# Side-chain replacements in a minibinder against a Pseudomonas DUF7668 protein

The starting design was an 86-residue helical minibinder, set against a DUF7668 domain-containing protein from Pseudomonas. All complexes were modeled, and all binding outcomes were predictions drawn from them rather than measurements.

Target sequence: MHVEHKLITKKLHDITDLLASADYESLSNMCNGVRLNTEEIEHAIEEYGETLIPVPWSELTSAIIVEIINSIPKAWSVTCPLWSKAEGKSDLTLELTIIATPSGELTVELDNIHVL

Starting binder: QSRLRRGRRARARAERRGNLPEFTSLMNRAIALLPPSERALAEQILRDYIQSDAAPPVTKAHVIILARNNPNPEVRALATRMRGLM

Structure prediction before any mutation:
């Protein structure tokens, strides 16, 4: 298991917890704001109509992580189903781009929250 | 519960289909700005996207690399708009 995979999974855990607690301000601060802003995130979740809950760790470790070939700096596309109180695992899916800085820290772009 | 999920999926599919003309226009404009050696791949990726129910992972990755790393700033701007439609 690559060190990068563990760091990506940790970042994913933090993001899904912030979504479950509706802490969109902390989420926006964590993300560099290239894609969805806080209003767009809130709208997507409100439109879906279910109350989100934390994603179980077992689901986070099995999230789809695909390295973006030839990206400089290194980047990954991440896809993770969200969970709701009423459904457990839902069709509402989080899509992220995760980017390694030169220092090795990971930054996040929140690409979409939508039904797949 | 399953009827609700099918309804949500159908709505999501319709929304993606509604974005398809604008996505196609943006991609074709980006392709015209690419070096000739890169056009065939981008055209194939567009064809695959048009035929899919959801963006294939390779389509998403290609659009992301165009938006973030393409040396042409006009291509980057077009790809950034394409990301917003996916």
């Amino acid at each position: 298991m690559h060190v990068e995979h563990k760091l990506i999974t940790k970042k994913l855990h933090d993001i899904t917890d912030l979504l479950a607690s509706a802490d969109y301000e902390s989420l926006s601060n964590m993300c560099n704001g290239v894609r969805l802003n806080t209003e767009e995130i809130e709208h997507a979740i409100e439109e879906y109509g279910e109350t989100l809950i934390p994603v179980p760790w077992s689901e986070l470790t099995s999230a789809i992580i695909v390295e973006i070939i030839n990206s400089i700096p290194k980047a990954w596309s991440v896809t993770c189903p969200l969970w709701s109180k009423a459904e457990g695992k839902s069709d509402l899916t989080l899509e992220l781009t995760i980017i390694a800085t030169p220092s090795g820290e990971l930054t996040v772009e929140l690409d979409n929250i939508h039904v797949l | 519960q399953s009827r609700l999920r099918r309804g949500r999926r159908a709505r999501a599919r319709a929304e993606r289909r509604g974005n398809l003309p604008e996505f196609t226009s943006l991609m074709n404009r980006a392709i015209a700005l690419l070096p000739p050696s890169e056009r065939a791949l981008a055209e194939q990726i567009l064809r695959d996207y048009i035929q899919s129910d959801a963006a294939p992972p390779v389509t998403k990755a290609h659009v992301i690399i165009l938006a973030r790393n393409n040396p042409n700033p006009e291509v980057r701007a077009l790809a950034t708009r394409m990301r917003g439609l996916m």

On binder helix 1, Arg5, Arg8 and Arg9 faced the target's acidic Glu50, Glu87 and Asp91, while Ala12 rested on target Val115. On helix 3, Ala61, Ile64 and Ile65 gathered around target Ile68, flanked by salt bridges from Lys60 and Arg68. Arg83, on helix 4, paired with target Glu109 and Asp111 but lay near the target's similarly charged Arg35.

## Gln1→Ile

For the Gln1→Ile mutant, predicted affinity held steady. Gln1, in the binder's terminal loop, had only grazed target Ala86 and Glu87, and isoleucine found no lasting partner. The starting design remained the incumbent, the best so far and the parent of the next mutant.

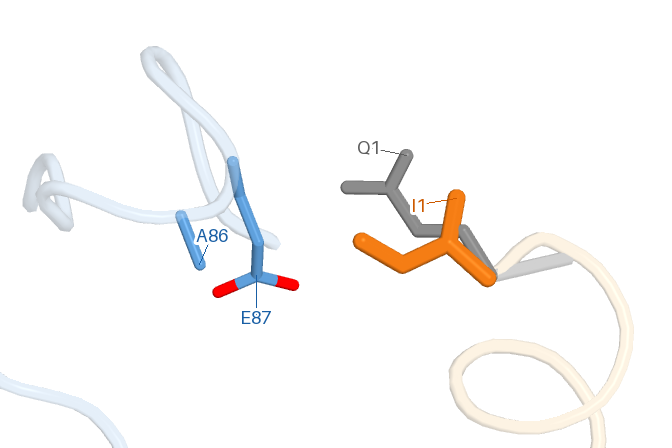
Gln1→Ile, with the old side chain gray, the new one orange, and target Ala86 and Glu87 blue. These views use one predicted model apiece and draw its polar contacts as dashes; only those that persist from model to model count as bonds in the text.

## Ala12→Leu and Asn69→Ser

The binder bearing Ala12→Leu and Asn69→Ser was predicted to engage the target less tightly than the incumbent. Ala12 had touched target Val115, and Asn69 on helix 3 had hydrogen-bonded to the backbone of target Ile72. No reliable pose emerged, so crowding by leucine and loss of that bond both remained conjectures.

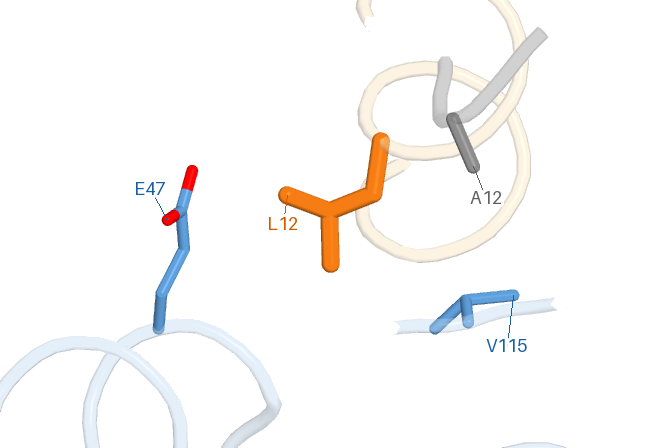
Ala12→Leu beside target Glu47 and Val115.

## Leu4→Trp and Arg8→Tyr

Leu4→Trp with Arg8→Tyr was flagged as probably looser than the incumbent in the model. Leu4 had only brushed target Glu50, whereas Arg8 had held target Tyr48 and paired with Glu50 and Glu87. The mutant's placement was uncertain, though neither aromatic ring could have supplied arginine's charge.

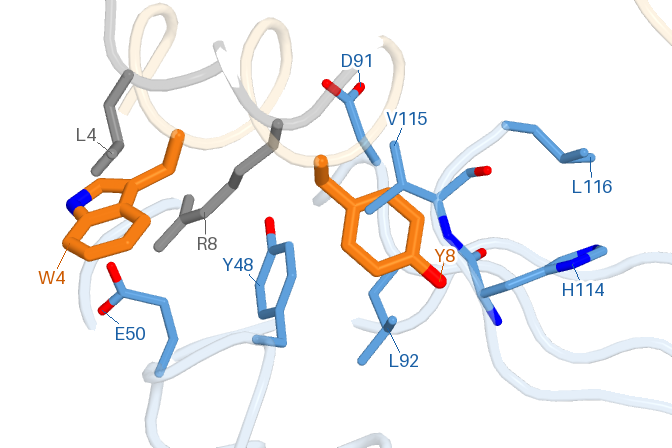
Leu4→Trp and Arg8→Tyr overlaid on the earlier pose, near target Tyr48, Glu50 and Val115.

## Arg5→Met and Arg8→Leu

Logged Arg5→Met and Arg8→Leu. Predicted affinity: maintained. The arginines' salt bridges to target Glu50, Glu87 and Asp91 gave way to packing in a different pose, with Met5 against target Tyr48, Glu50 and Glu87, and Leu8 against Glu47, Tyr48 and Val115. Nonpolar contact may have offset the lost charges. The incumbent stayed.

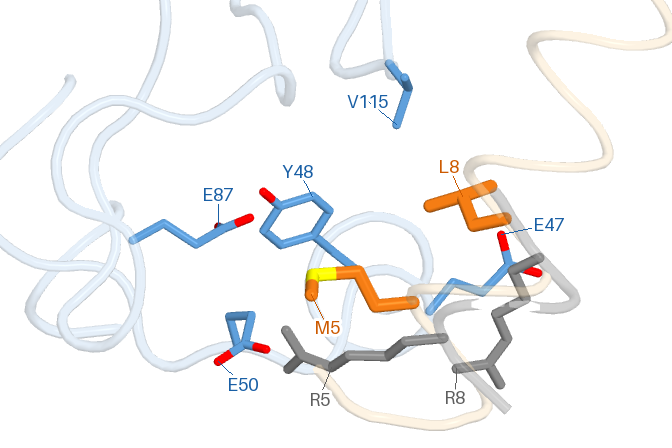
Arg5→Met and Arg8→Leu near target Tyr48, Glu87 and Val115, with the old binder overlaid on the new pose.

## Arg5→Lys and Arg68→Ile

When Arg5→Lys and Arg68→Ile were introduced, the modeled complex was weaker. Arg5 had paired with target Glu87 and Asp91, and Arg68 had lain along target Ile99 to reach Glu109. Lysine kept a positive charge and isoleucine did not, but without a dependable pose neither could be singled out.

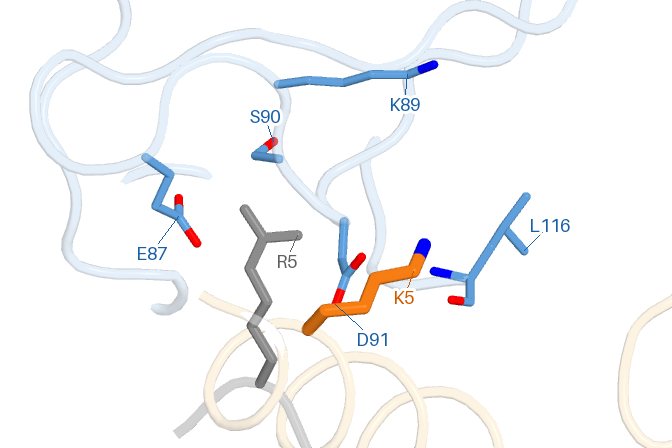
Arg5→Lys overlaid on the earlier pose, near target Glu87, Lys89 and Asp91.

## Arg9→Asn and Arg16→Met

With Arg9→Asn and Arg16→Met in place, predicted engagement was worse than the incumbent's. On helix 1, Arg9 had formed a salt bridge with target Asp91, and Arg16 a hydrogen bond to the backbone of target Val115. Losing these could have mattered, although the mutant could not be placed with confidence.

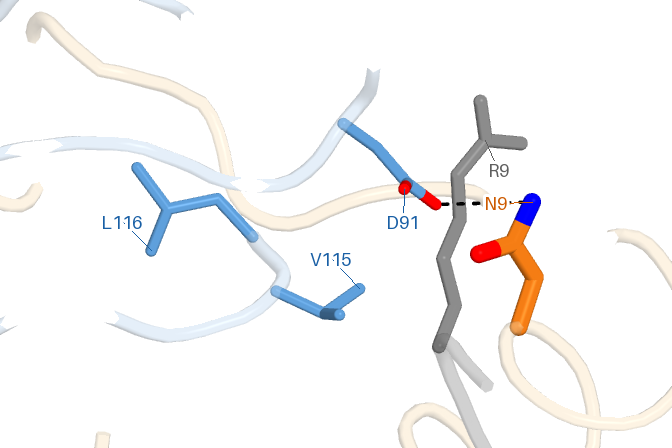
Arg9→Asn beside target Asp91, Val115 and Leu116.

## Leu4→His

For the Leu4→His mutant, computed affinity held steady, and the incumbent stood. Leucine had skimmed target Glu50, and histidine made no stable contact, consistent with a peripheral position. Nearby, binder Arg8 took over target Asp91 from Arg5 and released Glu50 and the Tyr48 backbone.

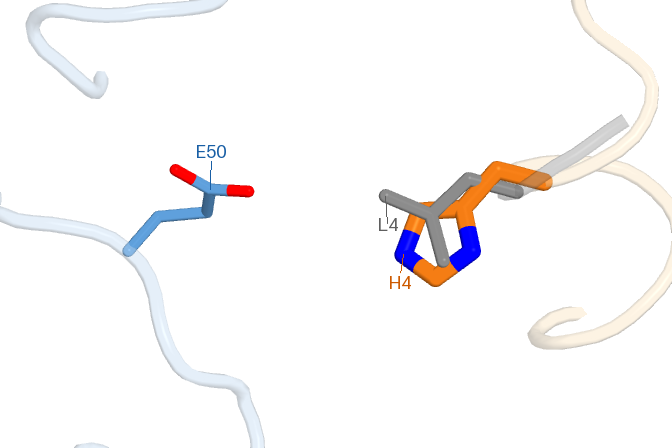
Leu4→His beside target Glu50.

## Arg8→Ile

The binder bearing Arg8→Ile was expected to hold the target less tightly than the incumbent. Its pose was unresolved. The short, branched side chain could not reproduce the salt bridges to target Glu50 and Glu87, and apparently offered too little in exchange.

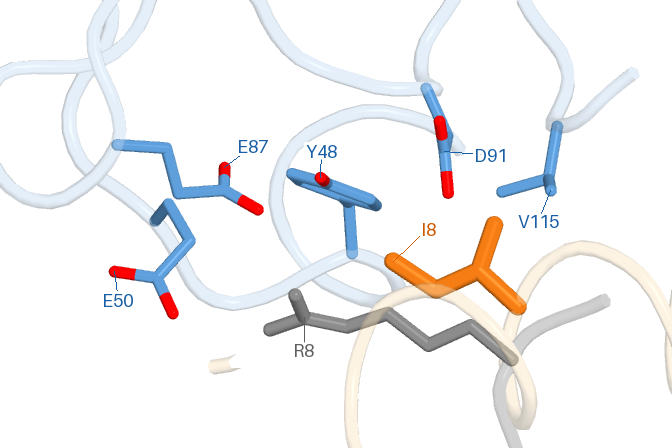
Arg8→Ile overlaid on the earlier pose, near target Tyr48, Glu50 and Glu87.

## Leu4→Lys and Ala12→Trp

The prediction flagged Leu4→Lys with Ala12→Trp as probably looser than the incumbent. No trustworthy pose was obtained. Position 4 had tolerated histidine, so suspicion fell on the bulky indole where alanine had met target Val115, though it was not tested alone.

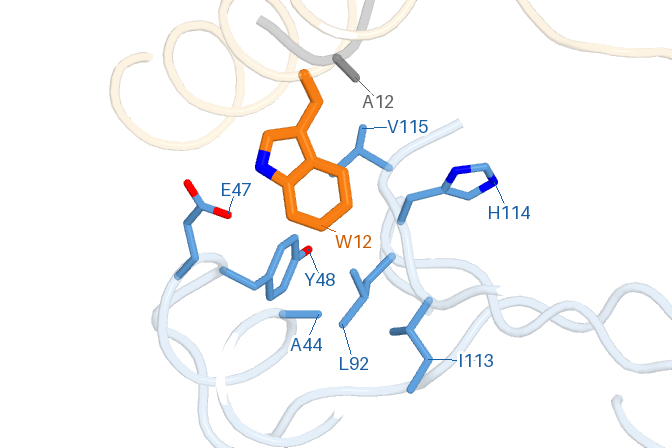
Ala12→Trp among target Glu47, Tyr48, His114 and Val115.

## Arg8→Asn

Logged Arg8→Asn. Predicted affinity: worsened. The mutant had no well-defined placement. Asparagine, though polar, presumably lacked the length and charge that had let arginine lie on target Tyr48 while reaching Glu50 and Glu87.

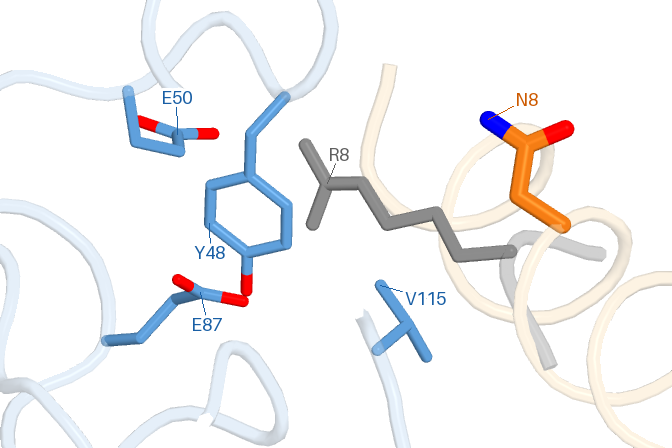
Arg8→Asn beside target Tyr48, Glu50 and Glu87.

## Arg5→Gln and Ile65→Gly

When Arg5→Gln and Ile65→Gly were introduced, the modeled complex was far tighter, and this mutant became the incumbent. Gln5 traded arginine's salt bridges for a hydrogen bond to target Glu87 and packing against Glu87 and Asp91. Ile65 had pressed on target Ile68 and Ser71, whereas glycine scarcely reached Ile68.

Elsewhere, binder Arg8 gained target Asp91 and Val115, binder Pro57 met target Ile64, and binder Ala61 left target Ile68. Less bulk may have let the helices settle better, but neither replacement could be credited separately.

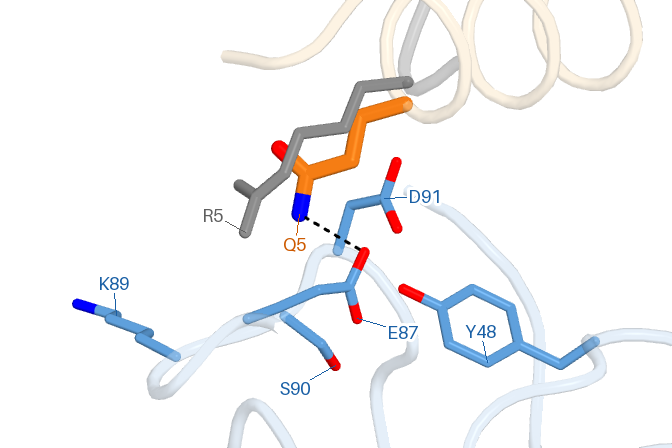
Arg5→Gln beside target Glu87, Lys89 and Asp91.

## Lys60→Arg and Ile64→Leu

With Lys60→Arg and Ile64→Leu in place, computed engagement was worse than the new incumbent's. Arg60 kept lysine's salt bridge to target Glu95, added one to Asp111, and hydrogen-bonded to Ser77 and the Leu96 backbone instead of Thr79. Binder Leu64 still rested on target Ile68. These contacts did not explain the decline.

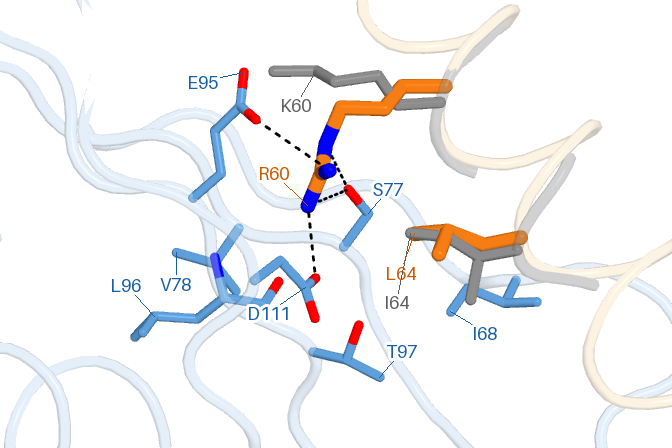
Lys60→Arg and Ile64→Leu among target Ile68, Ser77, Glu95 and Asp111.

## Ala67→Glu

For the Ala67→Glu mutant, predicted affinity improved, and the replacement was carried forward. Alanine on helix 3 had lacked a steady partner, while glutamate formed a salt bridge with Arg35 in a target loop. Its negative charge may also have eased repulsion between that residue and binder Arg83. The gain came despite lost hydrogen bonds from binder Arg16 and Lys60.

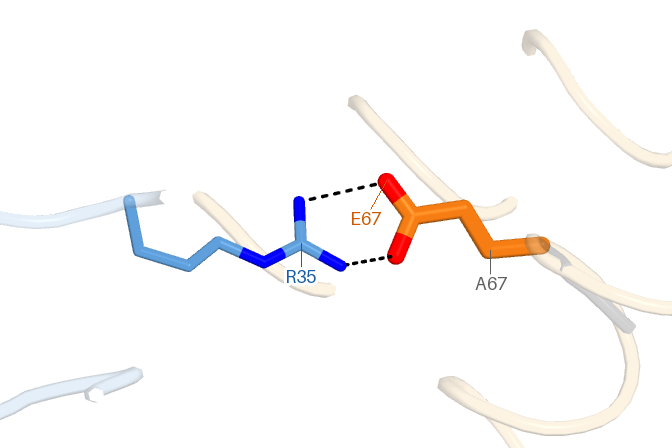
Ala67→Glu beside target Arg35.

## Pro57→Leu and Lys60→Tyr

The binder bearing Pro57→Leu and Lys60→Tyr was predicted to bind far less tightly than the incumbent. Leu57 kept proline's contact with target Ile64 and added Pro81. Tyr60 touched target His114 and Leu116 but replaced the Glu95 salt bridge with a hydrogen bond. The pose shifted, and binder Ile64 left target Ile68, suggesting that the new packing did not repay the lost charge and fit.

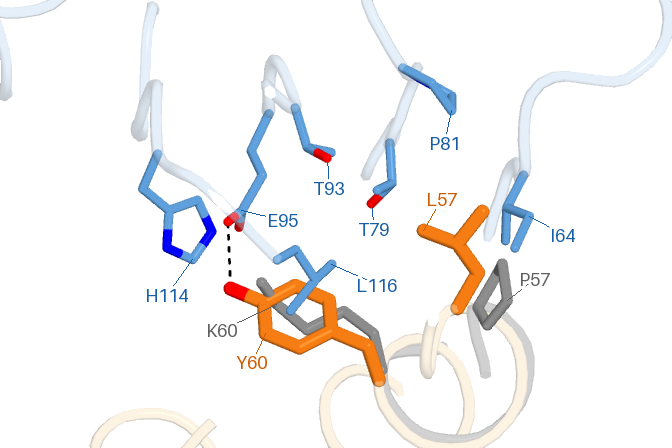
Pro57→Leu and Lys60→Tyr near target Ile64, Pro81 and Glu95, with the old binder overlaid on the new pose.

## Ala12→Phe

Ala12→Phe was flagged as probably far looser than the incumbent in the model. The ring lay on target Leu116 instead of Val115. Binder Arg8 lost target Glu50, although binder Arg83 gained Asp111. As with the leucine and tryptophan mutants, the result suggested little room at position 12.

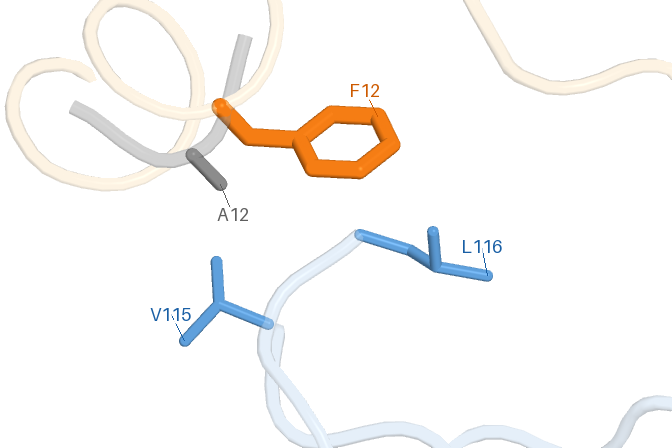
Ala12→Phe beside target Val115 and Leu116.

## Gln5→Tyr and Arg8→Asn

Logged Gln5→Tyr and Arg8→Asn. Computed affinity: worsened. Tyr5 covered target Glu87, Ser90 and Asp91, hydrogen-bonding to Asp91 rather than to Glu87 and the Lys89 backbone. Asn8 lost arginine's salt bridges and hardly reached target Tyr48 and Val115. Having been unfavorable alone earlier, it was a plausible contributor.

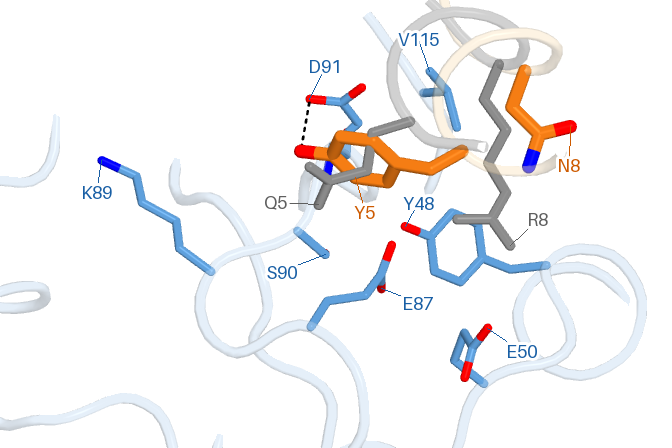
Gln5→Tyr and Arg8→Asn among target Tyr48, Glu50, Glu87 and Asp91.

## Arg8→Ile and Asn69→Gln

When Arg8→Ile and Asn69→Gln were introduced, the predicted complex was weaker. Gln69 touched target Ser71, as asparagine had. Ile8 preserved packing against target Tyr48 and Val115 but not the salt bridges to Glu50 and Glu87, the likelier cost given the earlier result for isoleucine alone.

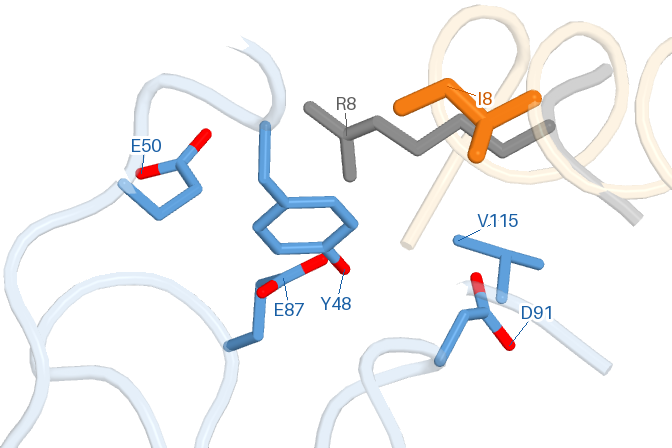
Arg8→Ile among target Tyr48, Glu50, Glu87 and Val115.

## Ala61→Lys

With Ala61→Lys in place, modeled engagement was far worse than the incumbent's. Alanine had sat against target Val66. Lysine stretched across target Val66 through Ile69 and hydrogen-bonded to the target's Glu67 backbone, while binder Gln5 lost packing on target Glu87 and Arg8 its bridge to Glu50. A long, charged side chain probably suited this largely nonpolar stretch poorly.

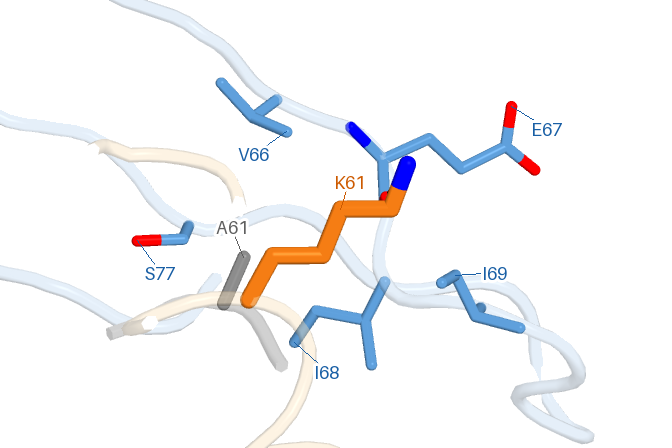
Ala61→Lys along target Val66, Glu67, Ile68 and Ile69.

## Gly65→Tyr

For the Gly65→Tyr mutant, predicted affinity declined. Where glycine had made almost no contact, tyrosine leaned on the target loop at Ile68, Asn70 and Ser71. Binder Lys60 and Asn69 gained polar contacts, but Arg8 lost target Glu50 and Asn69 left Ser71. Bulk here may have disturbed the wider fit.

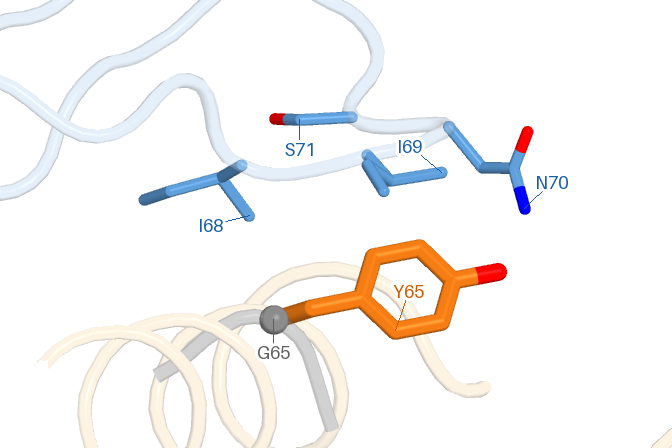
Gly65→Tyr beside target Ile68, Asn70 and Ser71.

## The design with Arg5→Gln, Ile65→Gly and Ala67→Glu

The best design overall carried these three replacements. It was predicted to bind far better than the start, with a confidently modeled interface.

Final binder: QSRLQRGRRARARAERRGNLPEFTSLMNRAIALLPPSERALAEQILRDYIQSDAAPPVTKAHVIGLERNNPNPEVRALATRMRGLM

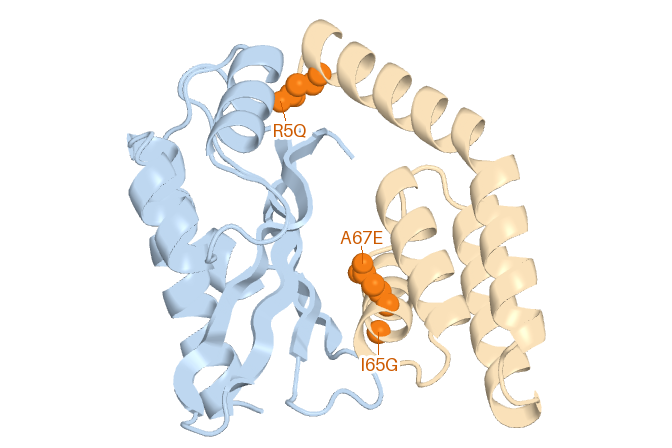
The final complex, with the target pale blue, the binder pale orange, and side chains that differ from the start as orange spheres.

On binder helix 1, the predictions favored Arg8 and Arg9 facing the target's acidic loops, with neutral Gln5 alongside and a small Ala12 against target Val115. Arg8 was replaced without predicted loss only by leucine, together with Met5 and in a different pose.

On helix 3, they favored complementary charges: Lys60 for target Glu95, Glu67 for target Arg35, and Arg68 for target Glu109. Nonpolar Pro57, Ala61 and Ile64 covered the target's Ile64, Val66 and Ile68, with glycine at binder position 65. The changes to avoid were bulk at 12 or 65, lysine at 61, and removal of Arg8's charge without compensation. Larger side chains often touched more of the target and were still predicted to bind less well.